Fitting an antibody to ribosomal protein L7ae

How can a few antibody loops satisfy a surface that mixes charged side chains, hydrophobic patches and exposed backbone? Charges need water or a partner, hydrophobic patches need a matching shape, and backbone needs well-aimed hydrogen bonds. This is the problem posed by the site on Ruminococcus 50S ribosomal protein L7ae.

Target sequence: MNCQQKIINLMTICRKAGKLIIGFDAAKNAVSDGSACCILISEDISDNTLKKIMNISGSIPVIKTGMKCSEAELYFNRKAAVAAVCDKGFARRFGELASQIKG

Starting antibody Fv: VH: EVQLVQSGGDLVQPGGSLRLSCAVSGFDIDLNAMTWVRQAPGRGLEWVSLIGISGSTYYADSVKGRFTISRDNSKNTLYLQMNSLRVEDTAVYYCARARLNIRVVGYRDYWGQGTLVTVSS VL: DIQMTQSPSALSASVGDRVTITCQASQDIRKYLNWYQQKPGKAPKLLIYDASNLQTGVPSRFSGGGSGTDFTFTISSLQPEDIATYYCHQIYDLPRTFGQGTKVELK

Structure prediction before any mutation:
């Protein structure tokens, strides 16, 4: 199972646990109230949206999922460019999956 | 506000030991990769060590077997234990949040202020 | 180990000049190369990540390019505050090596 598929699988588990908050405004609010532990962004996120995410993320990690925004409909029944992970355990696991020390 | 506050630098004799500390506020070190980078006086930057999010540790060949990177997540503090010190280990040591080479993007760069380690007889 | 070779090791330029620094990797590192600025007595500061992306808050006169083994870093119009030493740094493989540095001085 490749890295992208592992990330997608973890996102579905994270959402079922109620810890994945989908949408830019919802993610911004989760960052503002301190509940967001990392932010997930689609592979095809627009430059404008990426700039907005970078302005609000502070020190929390921002992770590309490798999934296009439209591909999220297959898993979540909605397009998703941005999501917040609101649990430290899930965020650590996303970070581990996203981290390749060697290319 | 993010701060990486370093301590533990000293003058030591060859063969001695020293532990460097890097106390972090403003982000959780166990959600991030962390690294040590050193710079000998008048010289360029040299990567020393990295601890990944999973806790896996990595070292430059020049320090393998002598240096140990570790972290205490309850204190949000990164450490570098330096044993069997040599004159060529003399440098300013920086701790930093390491940028990863895959999907982690938009990463703000955070460095400690640096601490001097001098190894001389 | 991946060797990172910077050119030149030092240069002098006037305010307003275009400055170009090159970095060559001993093997293909795709785009996993960062550029750092360091002023005396200060920690390094990330300017460019993943070869060509400008870090947040970095002035647009800085840019980077290249992939594979050959990379460039450019200051389009040198300012007095850009006097520093610049390093490329590969994060493709361990050990994560730096270039030797390029000292940029005001003419």
């Amino acid at each position: 199972m490749n890295c992208q598929q592992k990330i997608i699988n973890l996102m579905t588990i994270c959402r079922k646990a109620g810890k994945l908050i989908i949408g830019f405004d919802a993610a911004k609010n989760a960052v503002s109230d301190g509940s967001a532990c990392c932010i997930l962004i689609s592979e095809d996120i627009s430059d404008n949206t990426l700039k907005k995410i970078m302005n609000i993320s502070g020190s929390i990690p921002v992770i590309k999922t490798g999934m296009k925004c439209s591909e999220a409909e297959l898993y979540f029944n909605r397009k998703a460019a941005v999501a917040a992970v609101c649990d430290k355990g899930f965020a650590r696991r996303f970070g581990e999956l996203a981290s390749q020390i060697k290319g | 506000e993010v701060q990486l506050v370093q301590s533990g630098g000293d003058l030591v004799q060859p063969g001695g030991s020293l532990r460097l500390s890097c106390a972090v506020s403003g982000f959780d070190i166990d959600l991030n990769a962390m690294t040590w980078v050193r710079q000998a006086p008048g010289r360029g930057l040299e990567w020393v060590s990295l601890i990944g999010i999973s806790g896996s540790t990595y070292y430059a060949d020049s320090v393998k077997g002598r240096f140990t990177i570790s972290r205490d997540n309850s204190k949000n503090t990164l450490y570098l234990q330096m044993n069997s010190l040599r004159v060529e280990d003399t440098a300013v040591y920086y701790c930093a949040r390491a940028r990863l080479n895959i999907r982690v993007v938009g990463y703000r760069d955070y460095w400690g202020q640096g601490t001097l380690v001098t190894v001389s007889s | 180990d991946i060797q990172m070779t910077q050119s030149p090791s030092a240069l002098s330029a006037s305010v307003g000049d275009r400055v170009t620094i090159t970095c060559q990797a001993s093997q293909d590192i795709r785009k996993y190369l960062n550029w750092y600025q360091q002023k005396p007595g200060k920690a390094p500061k990330l300017l460019i990540y993943d070869a060509s992306n400008l870090q947040t808050g970095v002035p647009s006169r800085f840019s980077g390019g290249g992939s594979g083994t050959d990379f460039t870093f450019t200051i389009s119009s040198l300012q007095p505050e850009d006097i520093a030493t610049y390093y490329c740094h590969q994060i493709y493989d361990l050990p994560r090596t730096f270039g030797q540095g390029t000292k940029v001085e005001l003419k």

All structures and effects here come from a structure prediction model, and no binding has been measured. H: and L: mark the antibody's heavy and light chains, and unprefixed residues belong to the target. Numbering is sequential along each chain. Each mutant is made from and compared with the current lead, initially the starting antibody.

1. What follows from D to S at position H:30, in CDR-H1? Predicted binding is about the same. H:D30 forms a salt bridge with K88, whereas serine only grazes K88 and R92, and H:D28 also stops packing against K88. This particular salt bridge seems dispensable, but the replacement is not kept.

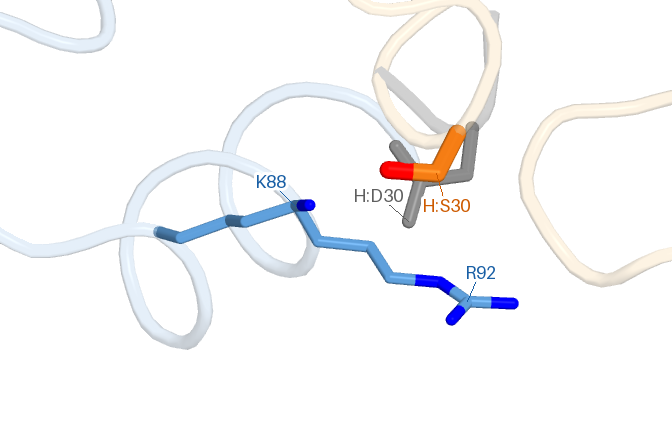
D to S at H:30 beside K88 and R92, with the old side chain gray, the new one orange and target residues blue. Dashes in these pictures mark polar contacts in a single prediction; a bond that most other predictions lack is treated as absent in the text.

2. How does L to K at position H:31, next along the loop, fare? The mutant is predicted to bind worse. Leucine rests against K88, A91 and R92, while the lysine mutant cannot be placed reliably. A positive charge probably sits poorly between two basic residues.

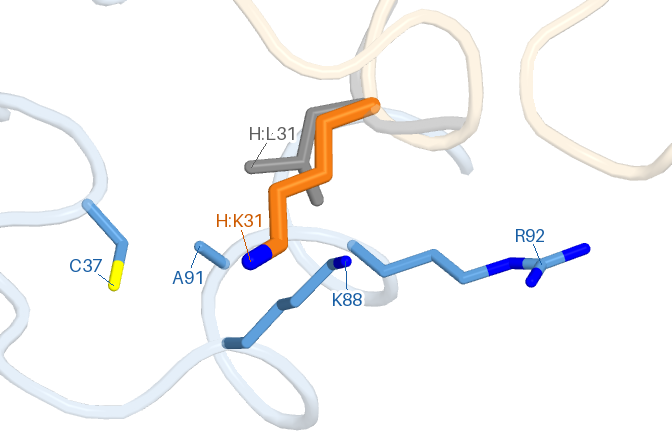
L to K at H:31, overlaid on the earlier pose, with C37, K88, A91 and R92.

3. What about R to E at position H:103, in CDR-H3? This is a large predicted loss. Arginine lies against C3, I7, K64 and A98, pairs backbone to backbone with K64, and hydrogen-bonds to the T65 backbone. The mutant has no dependable pose, but a shorter, acidic side chain plausibly suits neither the packing nor the T65 bond.

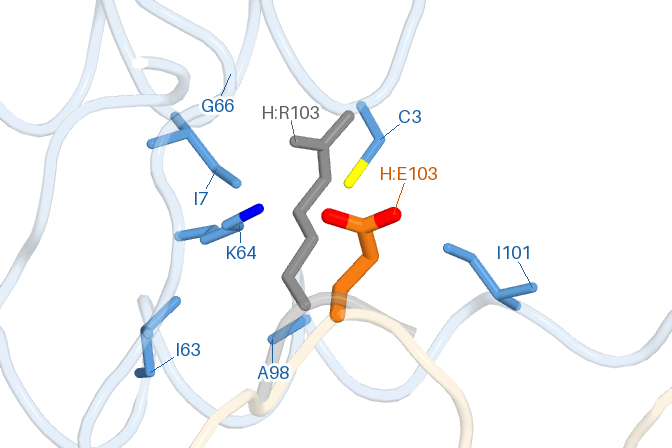
R to E at H:103, with C3, I7, K64, A98 and I101.

4. What does L to F at position H:31 bring? It brings a predicted loss, and the binding mode becomes uncertain. Phenylalanine is hydrophobic like leucine, so its rigid ring may simply be the wrong shape for the space beside K88, A91 and R92.

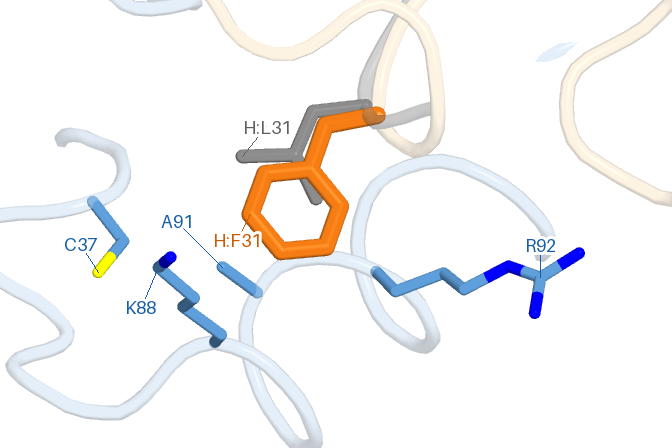
L to F at H:31, with C37, K88, A91 and R92.

5. What happens with I to V at position H:53, in CDR-H2, plus L to F at position L:94, in CDR-L3? Predicted binding hardly moves. Valine keeps the packing on G95 and E96 and rests against R92, but the backbone hydrogen bond to R92 goes. Phenylalanine loses leucine's contact with I101 and finds no steady substitute. The separate effects are unknown, and neither replacement is retained.

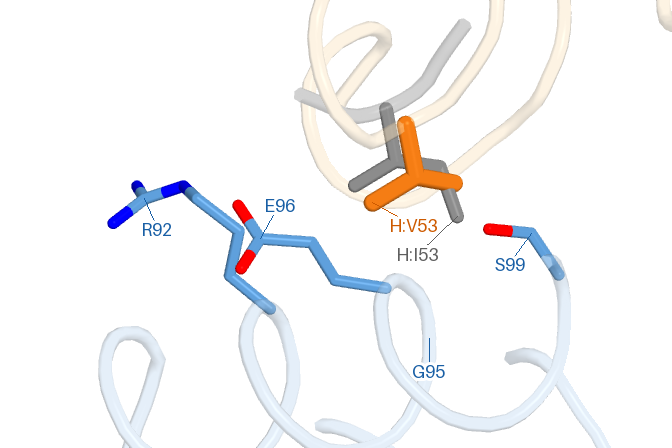
I to V at H:53, with R92, G95, E96 and S99.

6. How does CDR-H2 take S to Q at position H:54? The mutant is predicted to bind worse. Serine sits against E96, and with glutamine the model settles on no reliable arrangement. The longer side chain may crowd this helix face.

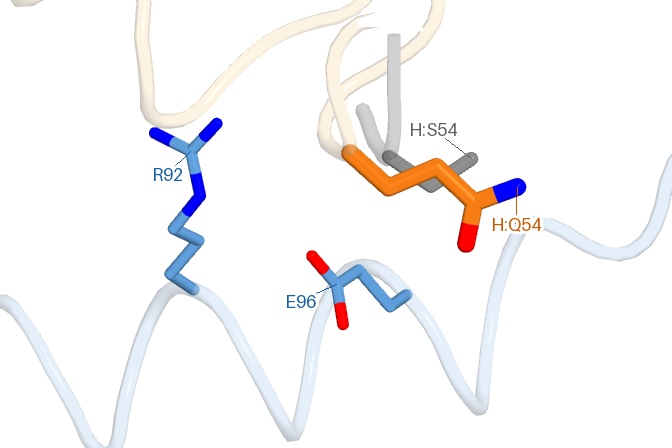
S to Q at H:54, with R92 and E96.

7. Where does R to Y at position H:103 lead? Predicted binding is essentially unchanged, so arginine stays. Tyrosine preserves the backbone pairing with K64 and trades arginine's other contacts for packing on I101 and G103. A positive charge is apparently not essential here.

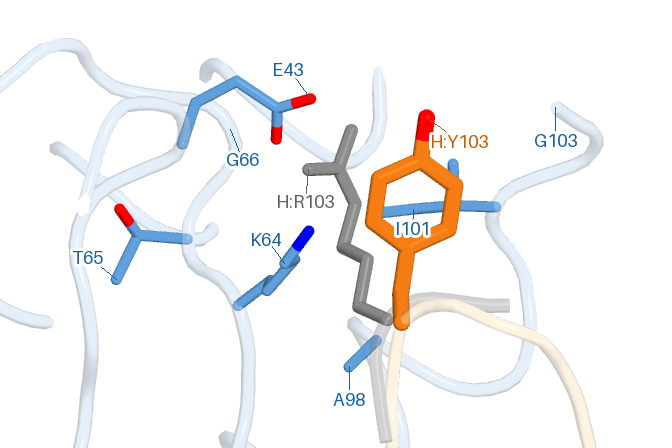
R to Y at H:103, with K64, T65, A98, I101 and G103.

8. What comes of R to K at position H:103 with Y to W at position L:92, in CDR-L3? Together they give a predicted loss, without a trustworthy pose. Lysine keeps the charge but lacks arginine's flat hydrogen-bonding group. Tryptophan adds bulk where L:Y92 touches G103 and pairs with its backbone. Either replacement could be responsible.

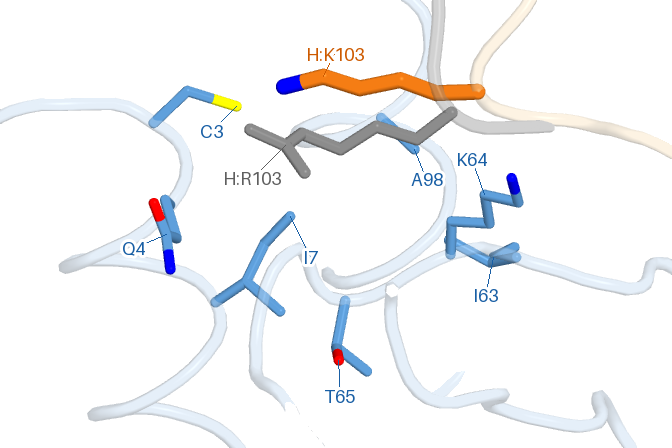
R to K at H:103, with C3, Q4, I7, K64, T65 and A98.

9. How about G to V at position H:106, in CDR-H3? The mutant is predicted to bind better and becomes the current lead. Glycine only brushes M54, whereas valine packs against P61. The new hydrophobic contact seems to outweigh H:R103 losing its contacts with I7 and the T65 backbone.

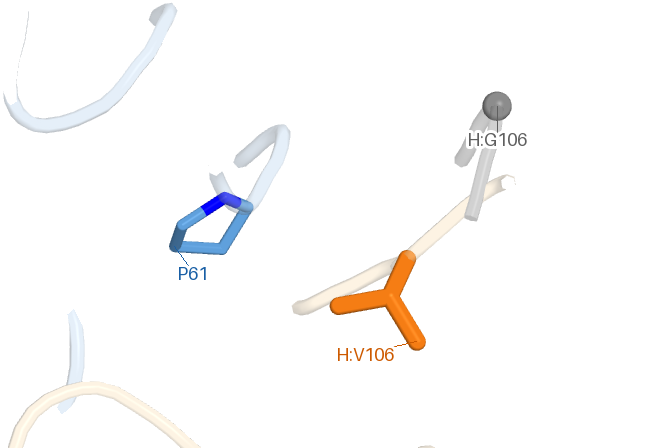
G to V at H:106 beside P61, with the old binder overlaid on the new pose.

10. What results from L to E at position H:100 with I to M at position H:102, both in CDR-H3? The pair gives a predicted gain and is carried forward. Leucine's packing on S99 fades to a light touch with glutamate. Isoleucine's packing on G103 gives way to methionine skimming K64 and G103. H:V105 gains contact with M54, but the contacts do not clearly explain the gain, and neither replacement can be credited alone.

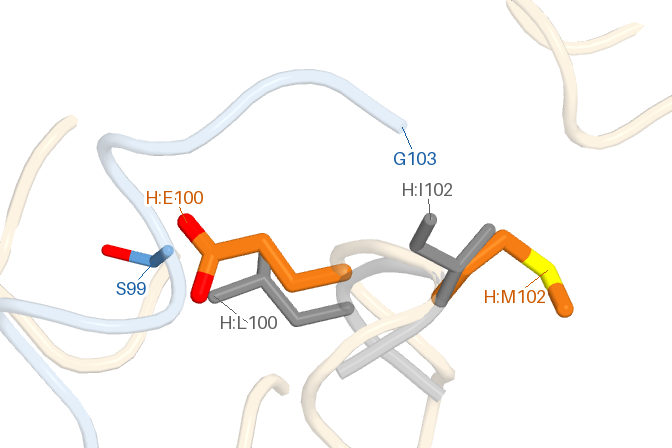
L to E at H:100 and I to M at H:102, with S99 and G103.

11. How does CDR-H1 respond to F to P at position H:27? The mutant is predicted to bind far worse. Proline packs on S59, which phenylalanine scarcely reaches, while H:R97 gains packing on S59 and H:S54 on E96. However, the H:G26 backbone bond to S59 disappears, as do the H:D30 salt bridge and H:L31 packing with K88. Proline's constrained backbone, or the missing aromatic ring, probably reshapes the loop.

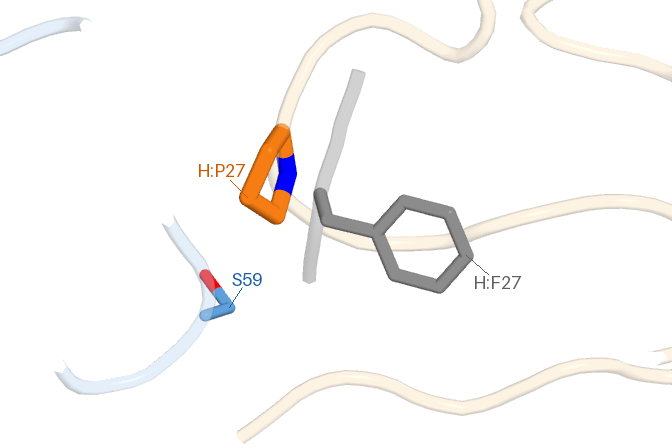
F to P at H:27, with S59.

12. What of D to K at position H:28, in CDR-H1, combined with R to W at position H:103? The predicted loss is large, and the pose is unresolved. H:D28 packs and forms a salt bridge with K88, which lysine would likely repel. In the current lead, H:R103 hydrogen-bonds to Q4 and the backbones of K64 and T65, and lies against A98 and I101. Tryptophan may fit there poorly, but the two effects cannot be separated.

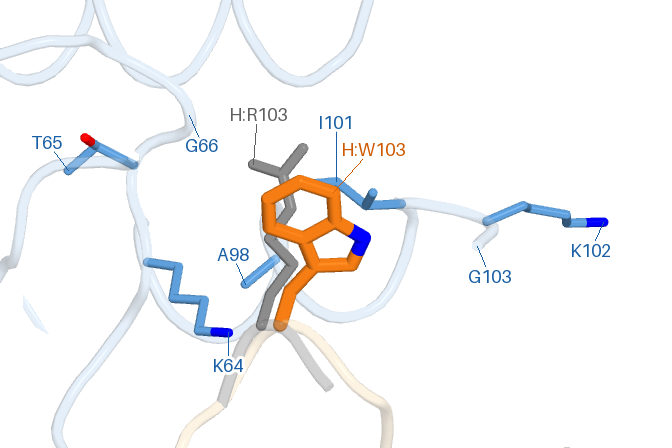
R to W at H:103, with K64, T65, A98 and I101.

13. What does L to V at position H:31 do? This mutant is predicted to bind worse. Valine still meets A91 and R92 and adds P61, but loses K88. Taken with lysine and phenylalanine, this suggests that leucine offers the best-suited reach and shape of the four.

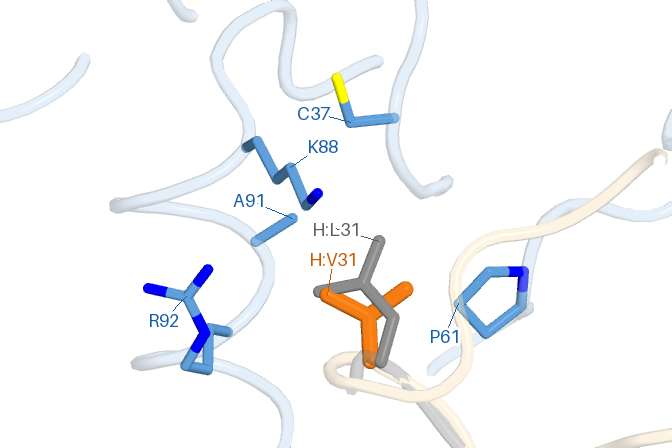
L to V at H:31, with P61, K88, A91 and R92.

14. What is the effect of V to F at position H:104, in CDR-H3? It is a predicted gain, and the mutant becomes the current lead. Valine lightly touches V62, I63, G95 and A98, while phenylalanine packs against the last three, although H:N101 stops packing on S99. The ring probably fills room that the small G95 and A98 leave between helix and strand.

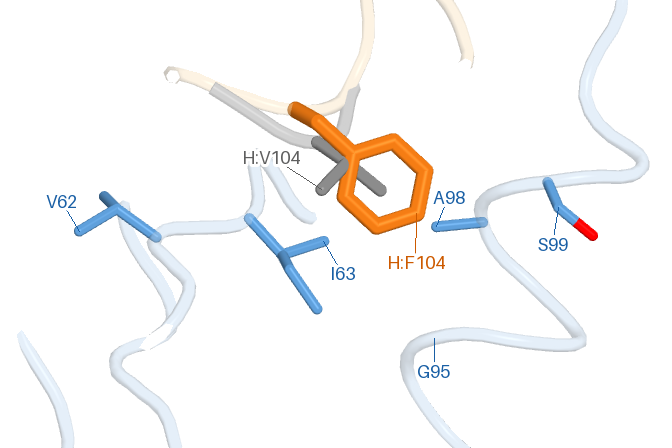
V to F at H:104, with V62, I63, G95, A98 and S99.

15. And N to G at position H:101, in the same loop? The mutant is predicted to bind worse and is set aside. Asparagine hydrogen-bonds to the backbones of A98 and S99, while glycine merely grazes Q100. H:E100 gains a hydrogen bond to S99, and H:R103 shifts onto C3 and I7, losing I101 and a salt bridge with E43. Asparagine likely anchors the loop at the helix end.

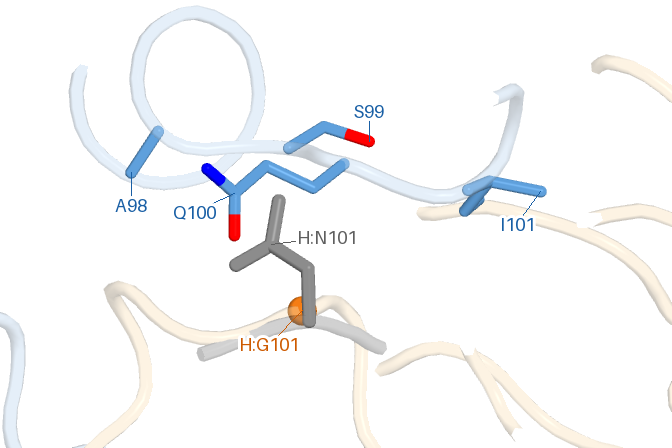
N to G at H:101, with A98, S99, Q100 and I101.

The best design is mutant 14, carrying H:E100, H:M102, H:F104 and H:V106. It is predicted to bind far better than the starting antibody, and its interface is modelled with confidence.

Final sequence: VH: EVQLVQSGGDLVQPGGSLRLSCAVSGFDIDLNAMTWVRQAPGRGLEWVSLIGISGSTYYADSVKGRFTISRDNSKNTLYLQMNSLRVEDTAVYYCARARENMRFVVYRDYWGQGTLVTVSS VL: DIQMTQSPSALSASVGDRVTITCQASQDIRKYLNWYQQKPGKAPKLLIYDASNLQTGVPSRFSGGGSGTDFTFTISSLQPEDIATYYCHQIYDLPRTFGQGTKVELK

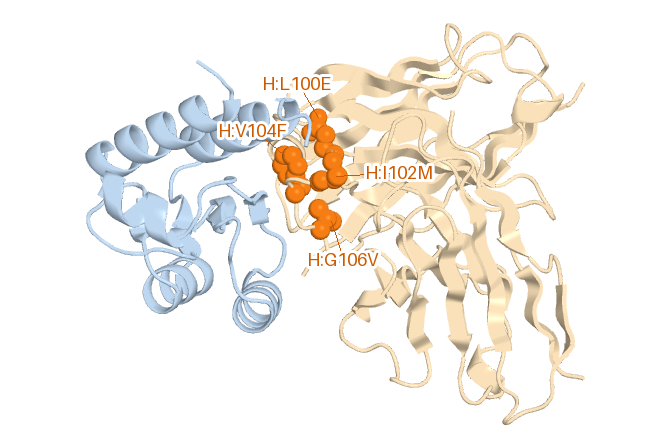
The final complex, with the target pale blue, the binder pale orange and side chains differing from the start as orange spheres.

What, then, does this target want? The predictions favor a CDR-H3 that pairs its backbone with V62 and K64 through H:V105 and H:R103, supported by hydrophobic side chains. H:F104 covers I63, G95 and A98, H:V105 meets L50 and M54, and valine is preferred to glycine at H:106. H:101 favors asparagine's hydrogen bonds, while H:103 accepts arginine or, in the starting design, tyrosine.

At the basic patch of K88 and R92, the favored design places leucine at H:31 and aspartates at H:28 and H:30, though serine is tolerated at H:30. H:I53 and a small H:S54 suit the helix face near E96, and H:G26 and H:R97 hydrogen-bond with S59. The predictions argue against proline at H:27, lysine, phenylalanine or valine at H:31, glutamine at H:54, glycine at H:101 and glutamate at H:103.